Shaping a minibinder against a Knr4/Smi1-like protein

A glycine-rich loop offers a binder little to hold except backbone. On this Knr4/Smi1-like domain-containing protein from Pseudomonadota, such a loop lay among hydrophobic side chains and glutamates, so a partner had to accommodate peptide groups, greasy surface and negative charge together.

Target sequence: MTNVPPELIAYHQSGKSLVCELDVSPFLCEFWPLDELERYNQEYEVSEYAAGYFGFATNGGGEMYAISPSGTVVYLPFIGMEPEAAREIAASWHSFEGMLRNAL

Starting minibinder, 94 residues: MSERERLREEAEELKERLEEKVREYFADDPEVLEELLGYIEKQVEIVLANSEEPKRQILLLKDLAKYVVYIARKHGKPELAEEVEEIAEEVLEQ

Structure prediction before any mutation:
């Protein structure tokens, strides 16, 4: 069994691009591989520093994309990670997914 | 050598090799070159300032390489992108 949010599983299974762009600086959204999502969250200690958040991609600027406990999509910084440091990008996964463009 | 010292050496080596290649490929675009060199220096500085967190240091260094790959491809330099991927694999010992 997995702690991976179902929307991420569905996105990865859809065959959509895992290297994307969006109009929020620094513009890159590169998804971590599905089978590494739990490992990345463990290595960043997300549950310790930002309980209830689940990271799934990098922006290449020292921040991860994460799904918040309320279902919003946010940037979480690698350094100084805490819920108060989160910056909302989208109100829901569906809204976030609509912002993505293939980067390659 | 301690894990902290090894990771510091890896960060400094990655910085040096990335800067060398970025200078080579963006010599004719000084605005992009200056921005990318500044980005590399900023990210390595963050890594070095947080030397007590070796797992996060490695992830940040891989993140830096991914960003340089992205910029290289965005500016039509796929050869640079491939070299950066190779450098990151060599330096960071995935």
């Amino acid at each position: 069994m997995t702690n991976v949010p179902p929307e991420l599983i569905a996105y990865h299974q859809s065959g959509k691009s895992l290297v994307c762009e969006l109009d929020v600086s620094p513009f890159l959204c590169e998804f971590w591989p599905l089978d590494e999502l739990e490992r990345y969250n463990q290595e960043y200690e997300v549950s310790e520093y930002a309980a209830g958040y689940f990271g799934f991609a990098t922006n290449g600027g020292g921040e991860m994309y994460a799904i918040s406990p309320s279902g919003t999509v946010v940037y979480l910084p690698f350094i100084g990670m805490e819920p108060e440091a989160a910056r909302e990008i989208a109100a829901s996964w569906h809204s976030f997914e609509g912002m993505l463009r293939n980067a390659l | 050598m301690s894990e902290r010292e090894r990771l510091r050496e890896e960060a400094e080596e990655l910085k040096e090799r990335l800067e060398e290649k970025v200078r080579e490929y963006f010599a004719d675009d000084p605005e992009v070159l200056e921005e990318l060199l500044g980005y590399i220096e900023k990210q390595v500085e963050i890594v070095l300032a947080n030397s007590e967190e070796p797992k996060r240091q490695i992830l940040l260094l891989k993140d830096l390489a991914k960003y340089v790959v992205y910029i290289a491809r965005k500016h039509g330099k796929p050869e640079l992108a491939e070299e950066v991927e190779e450098i990151a694999e060599e330096v960071l010992e995935q």

All structures and outcomes here were computed predictions of binding, not measurements. Each variant was made from the best design so far and compared with it.

The first variant, Y67T, replaced a tyrosine on the binder's third helix that rested against target Gly60. Predicted affinity fell. No reliable pose emerged, though threonine was plausibly too short to cover the loop.

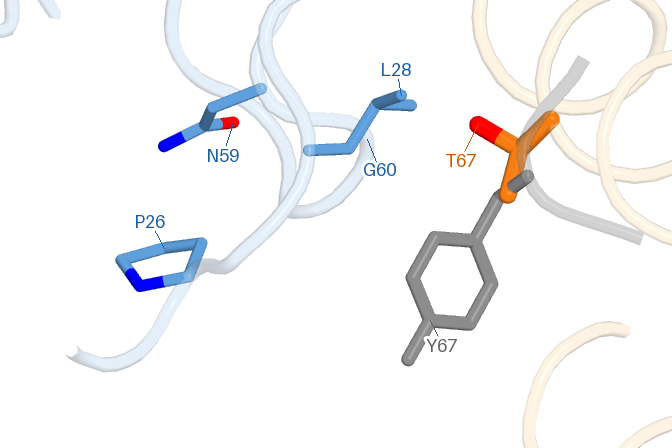
Y67T near target Pro26, Leu28 and Gly60, with the old side chain gray, the new one orange and target residues blue. Here and below, any dashes link polar atoms that lie close in one sampled model; some don't hold up in repeat predictions, and the text doesn't count them.

Q43T+D63T changed Gln43 on the second helix, which grazed the target's glycine loop, and Asp63 on the third, which hydrogen-bonded to target Thr58 and the backbone of Gly60 and Gly62. The pair ranked worse and could not be placed with confidence. Losing the aspartate's bonds was a likely cause, but neither swap was tested alone.

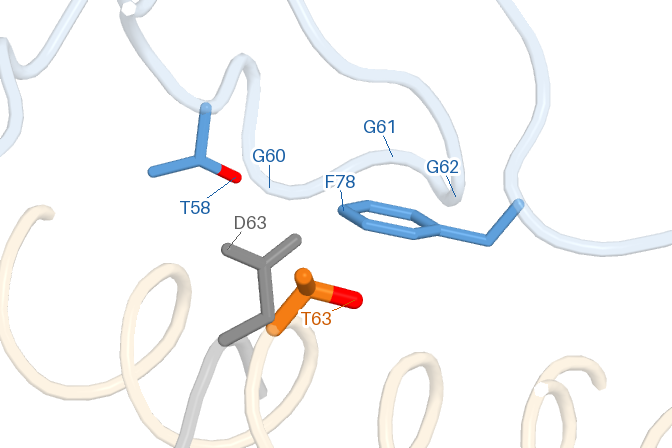
D63T beside target Thr58, Gly60, Gly61, Gly62 and Phe78.

L59I altered a third-helix leucine lying against target Glu43 and Tyr44. Predicted affinity rose, and the swap was kept. Isoleucine touched target Tyr44 and Phe78, suggesting that its earlier branch fitted this aromatic patch well enough to offset lost packing by binder Arg56 and Asp63.

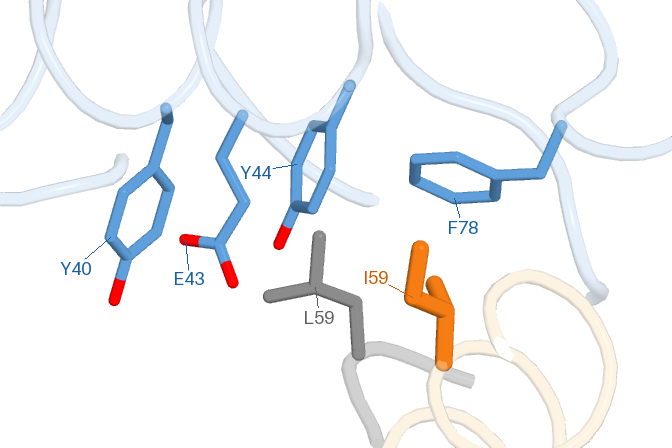
L59I among target Tyr40, Glu43, Tyr44 and Phe78.

D63L exchanged the aspartate, now bonded to target Thr58 and the backbone of Gly60, Gly61 and Gly62, for a similarly sized hydrocarbon. This variant ranked far worse. It gave no trustworthy pose, probably because leucine cannot replace a carboxylate as a hydrogen-bond acceptor for the loop.

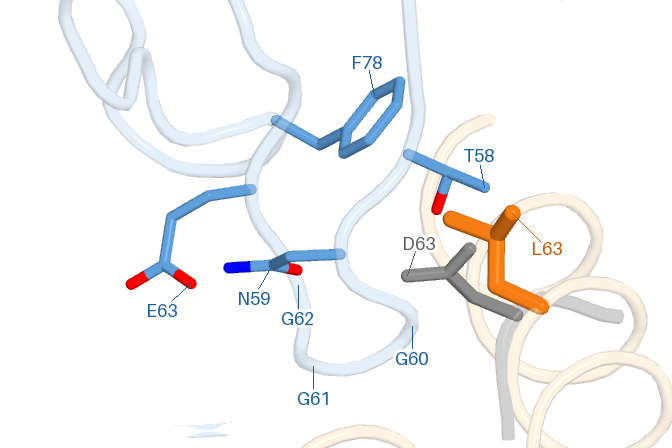
D63L at the target stretch from Thr58 to Glu63, with Phe78.

In L7A+L60V, Leu7 on the first helix had no lasting target contact, while Leu60 on the third met target Gly62, Phe78 and Ile79. Together the swaps were predicted to strengthen binding, and both were carried forward. Val60 kept the same partners, and binder Arg73 gained contact with target Leu104. A compact valine may have fitted more easily, although its share could not be separated from the alanine's.

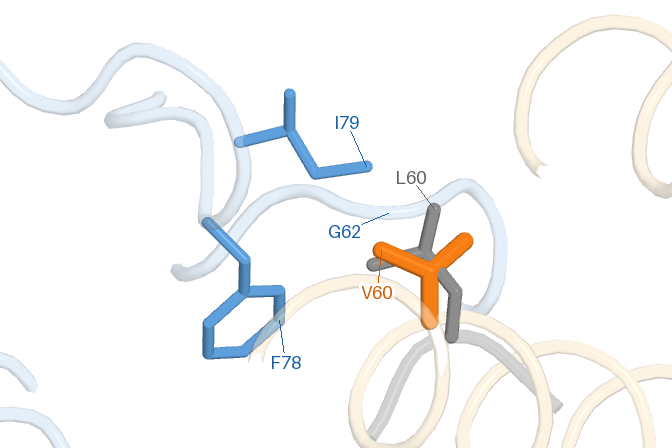
L60V against target Gly62, Phe78 and Ile79.

E53H+E93G changed two binder loop residues: Glu53 touched target Ile79 and bonded to the Gly80 backbone, whereas Glu93 had no regular partner. Predicted affinity was about the same, and neither swap was kept. Neither new residue engaged the target steadily, and binder Arg73 left target Leu104, so the lost contacts seemed dispensable.

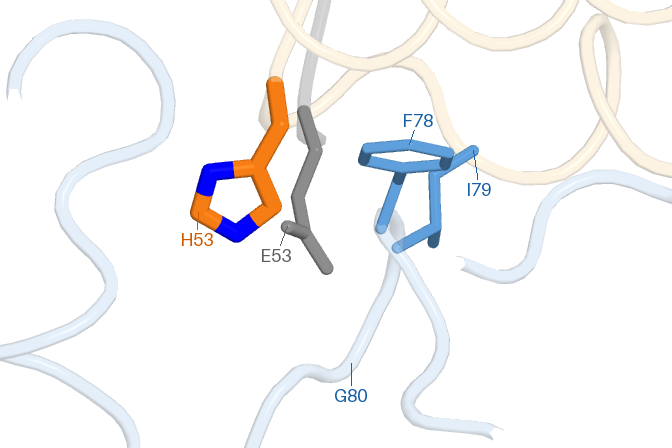
E53H near target Phe78, Ile79 and Gly80.

E53D+K66V shortened that same glutamate and replaced third-helix Lys66, which by then only brushed target Glu30 and Thr58. The variant ranked better and became the best design so far. Asp53 made no stable contact and Val66 only skimmed target Leu28, Glu30 and Thr58. Elsewhere, binder Gln43 gained a hydrogen bond to the target's Gly61 backbone, and binder Lys55 a salt bridge with target Glu45, so the pair's benefit may have been indirect.

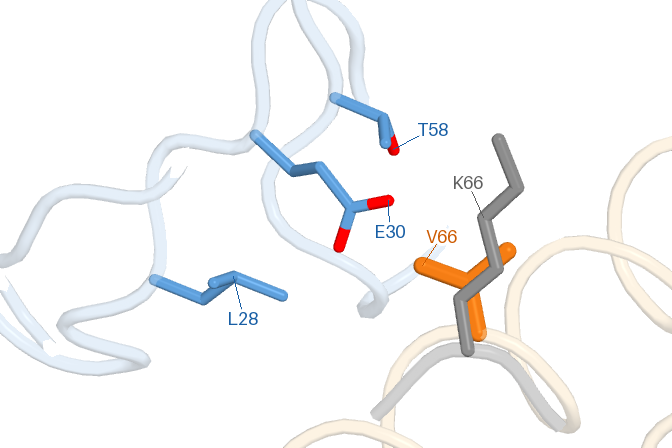
K66V facing target Leu28, Glu30 and Thr58.

Q43S+Y70F replaced that newly bonded glutamine and third-helix Tyr70, which hydrogen-bonded to target Glu21 and leaned on Leu28. The combination was expected to reduce affinity. Ser43 lost touch with the loop, although binder Tyr39 gained contacts there, and Phe70 lay against target Val19, Glu21, Leu28 and Ala103. Either missing hydrogen bond could have been responsible.

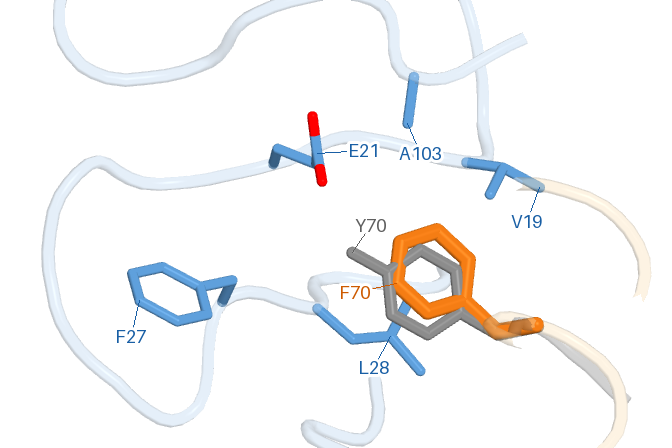
Y70F among target Val19, Glu21, Leu28 and Ala103.

N50Y+K74I involved Asn50, a loop residue touching target Ile79, and third-helix Lys74, which formed a salt bridge with target Glu21. The ranking hardly moved, and the pair was set aside. Tyr50 still met Ile79, while Ile74 only grazed target Glu21, Ala103 and Leu104. The bridge apparently mattered little, unless the swaps offset each other.

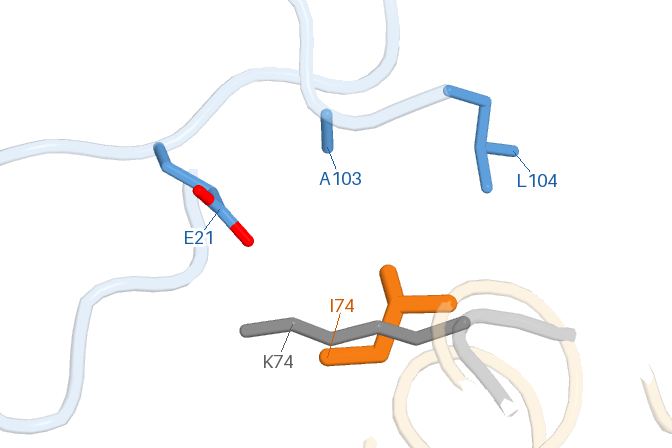
K74I near target Glu21, Ala103 and Leu104.

N50D+V60Y changed the same asparagine along with the valine nestled against target Gly62, Phe78 and Ile79. Predicted affinity fell. Asp50 stayed on Ile79, and Tyr60 bonded to the target's Gly61 backbone but lacked the Phe78 contact. The ring may have been too bulky, or the new charge unwelcome beside a hydrophobic residue.

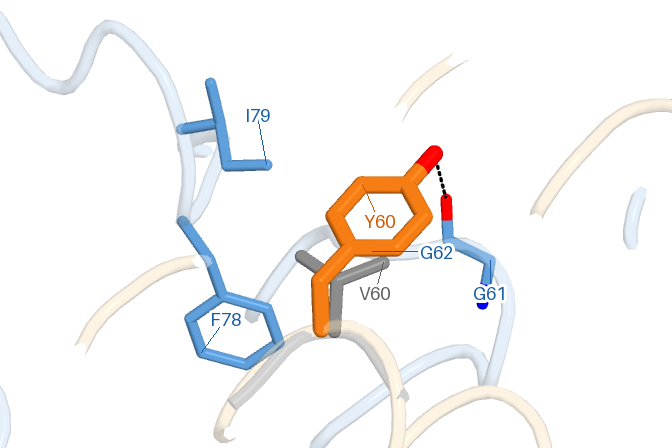
V60Y beside target Gly61, Gly62, Phe78 and Ile79.

Q57F+Y67I swapped a third-helix glutamine at the edge of target Ile79 and the tyrosine covering target Gly60. It was predicted to weaken binding. Phe57 found no steady partner, Ile67 reached target Phe27, Leu28 and Gly60, and binder Tyr39 lost its bond to the Gly60 backbone. Taken with Y67T, this suggested that a short, branched side chain was a poor substitute for the ring.

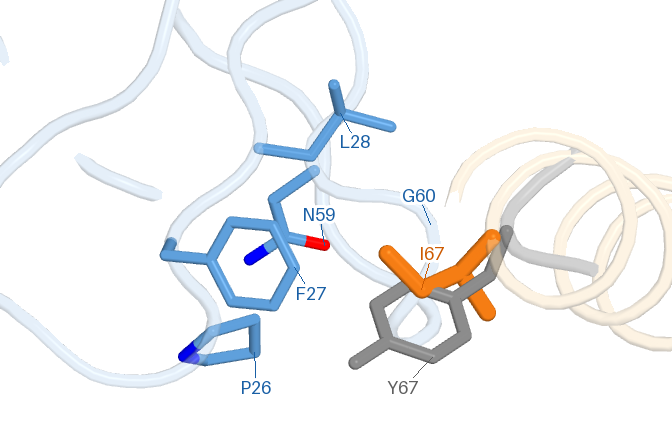
Y67I near target Pro26, Phe27, Leu28 and Gly60.

N50F+I59V enlarged the asparagine beside target Ile79 and trimmed the isoleucine on target Tyr44 and Phe78. This variant ranked worse. Both positions kept their partners, but binder Lys55 lost its links to target Glu43 and Glu45. Valine perhaps filled the aromatic patch less fully, though Phe50 could also have contributed.

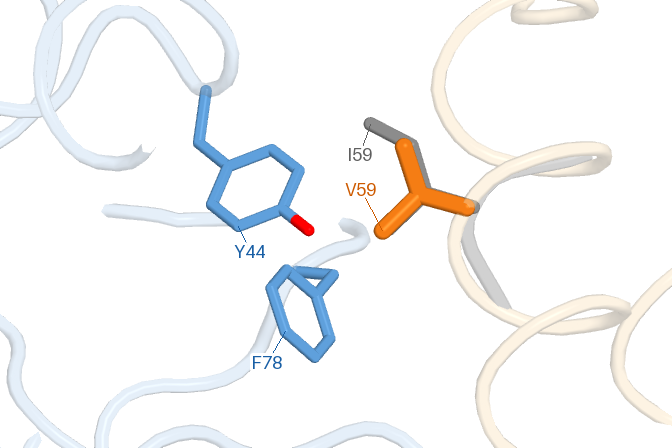
I59V against target Tyr44 and Phe78.

Y70F then appeared alone, removing the hydroxyl that bonded to target Glu21. Predicted affinity held level, and tyrosine stayed. The phenylalanine contacted target Glu21, Leu28 and Ala103, so the ring seemed sufficient. That pointed to Q43S as the likelier cause of the earlier pair's decline.

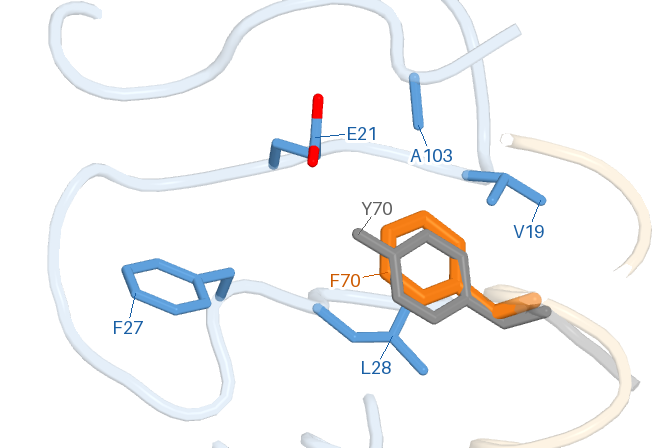
Y70F with target Val19, Glu21, Phe27, Leu28 and Ala103.

D63L+R73V replaced the aspartate bonded to the glycine loop and the third-helix arginine resting on target Leu104. Predicted affinity fell sharply. Val73 still touched Leu104, while Leu63 sat against target Thr58, Gly60 and Phe78 without hydrogen bonds, and binder Gln43, Lys55 and Val60 lost contacts too. As with D63L alone, covering polar groups without satisfying them was the probable cost.

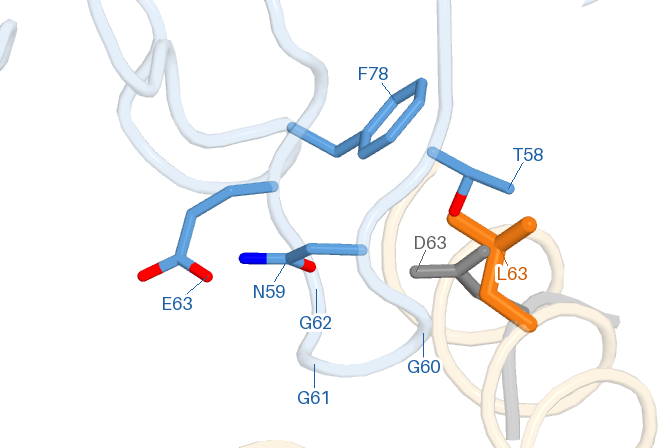
D63L beside target Thr58, Gly60, Gly61, Gly62 and Phe78.

R56V+I59W changed the isoleucine on the aromatic patch and third-helix Arg56, which bonded to the target's Tyr44 backbone, paired with Glu45 and touched Ile79. The variant ranked about the same and was not adopted. Val56 retained only Ile79, Trp59 lay on target Tyr44 and Phe78, and binder Ser51, Lys55 and Asp63 gained packing. Added nonpolar contact may have balanced the lost polar bonds.

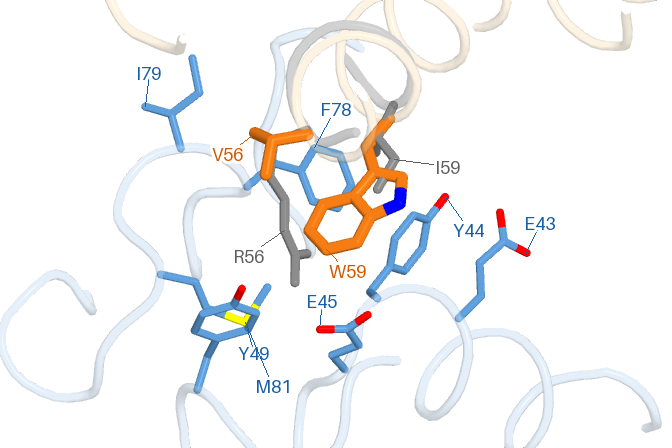
R56V+I59W among target Tyr44, Glu45, Phe78 and Ile79.

Q57M replaced the glutamine that skirted target Ile79. Expected affinity was essentially unchanged, so glutamine remained. Binder Tyr39 gained a bond to the target's Gly61 backbone, but methionine made no persistent contact, consistent with a peripheral position.

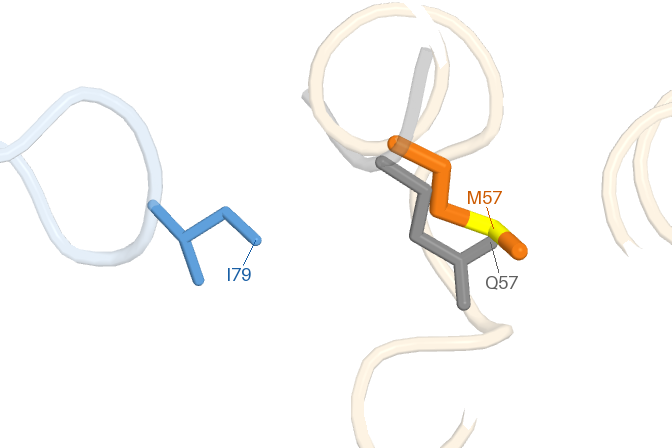
Q57M near target Ile79.

N50I put a branched hydrocarbon in place of the asparagine touching target Ile79. It ranked level with the best design so far and was not retained. Ile50 met the same residue, while binder Gln43 lost its hold on target Gly61. The contacts did not explain why that loss carried no evident cost.

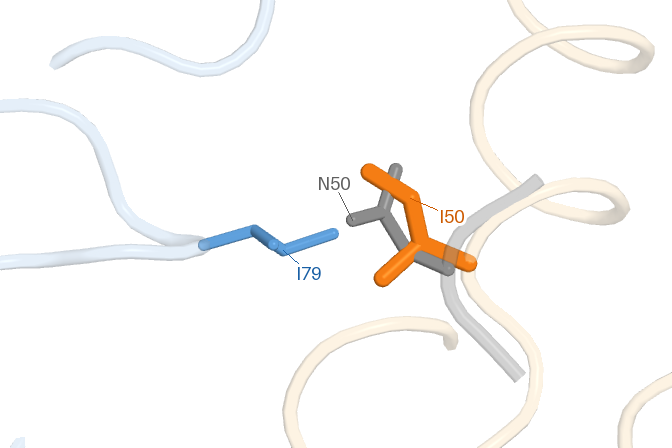
N50I beside target Ile79.

The best design overall carried L7A+E53D+L59I+L60V+K66V. It ranked far better than the start, and its interface was predicted with confidence.

Final sequence: MSERERAREEAEELKERLEEKVREYFADDPEVLEELLGYIEKQVEIVLANSEDPKRQIIVLKDLAVYVVYIARKHGKPELAEEVEEIAEEVLEQ

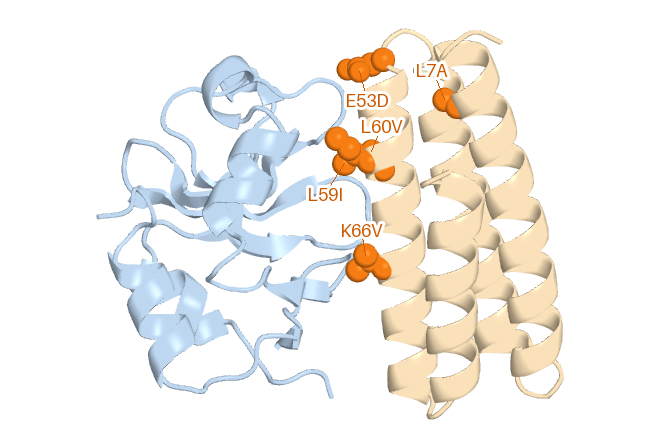
The final complex, with the target pale blue, the binder pale orange and side chains that differ from the start as orange spheres.

Above all, the predictions favored aspartate at binder position 63, hydrogen-bonding to target Thr58 and the backbone from Gly60 to Gly62. Around it they favored the Tyr67 ring over the loop and, less certainly, the reach of Gln43. Binder Tyr39 also bonded there but was never varied. The target's Tyr44, Phe78 and Ile79 called for well-fitted hydrophobic side chains: isoleucine at binder position 59 and probably a compact valine at 60.

Binder position 70 accepted either tyrosine or phenylalanine, and positions 50 and 57 offered no predicted gain from greasier residues. The salt bridges of binder Arg56 and Lys74 appeared negotiable, though each was removed only within a pair. The predictions argued most strongly against a hydrocarbon at 63, then against short branched residues at 67, and more tentatively against serine at 43, valine at 59 or a bulky ring at 60.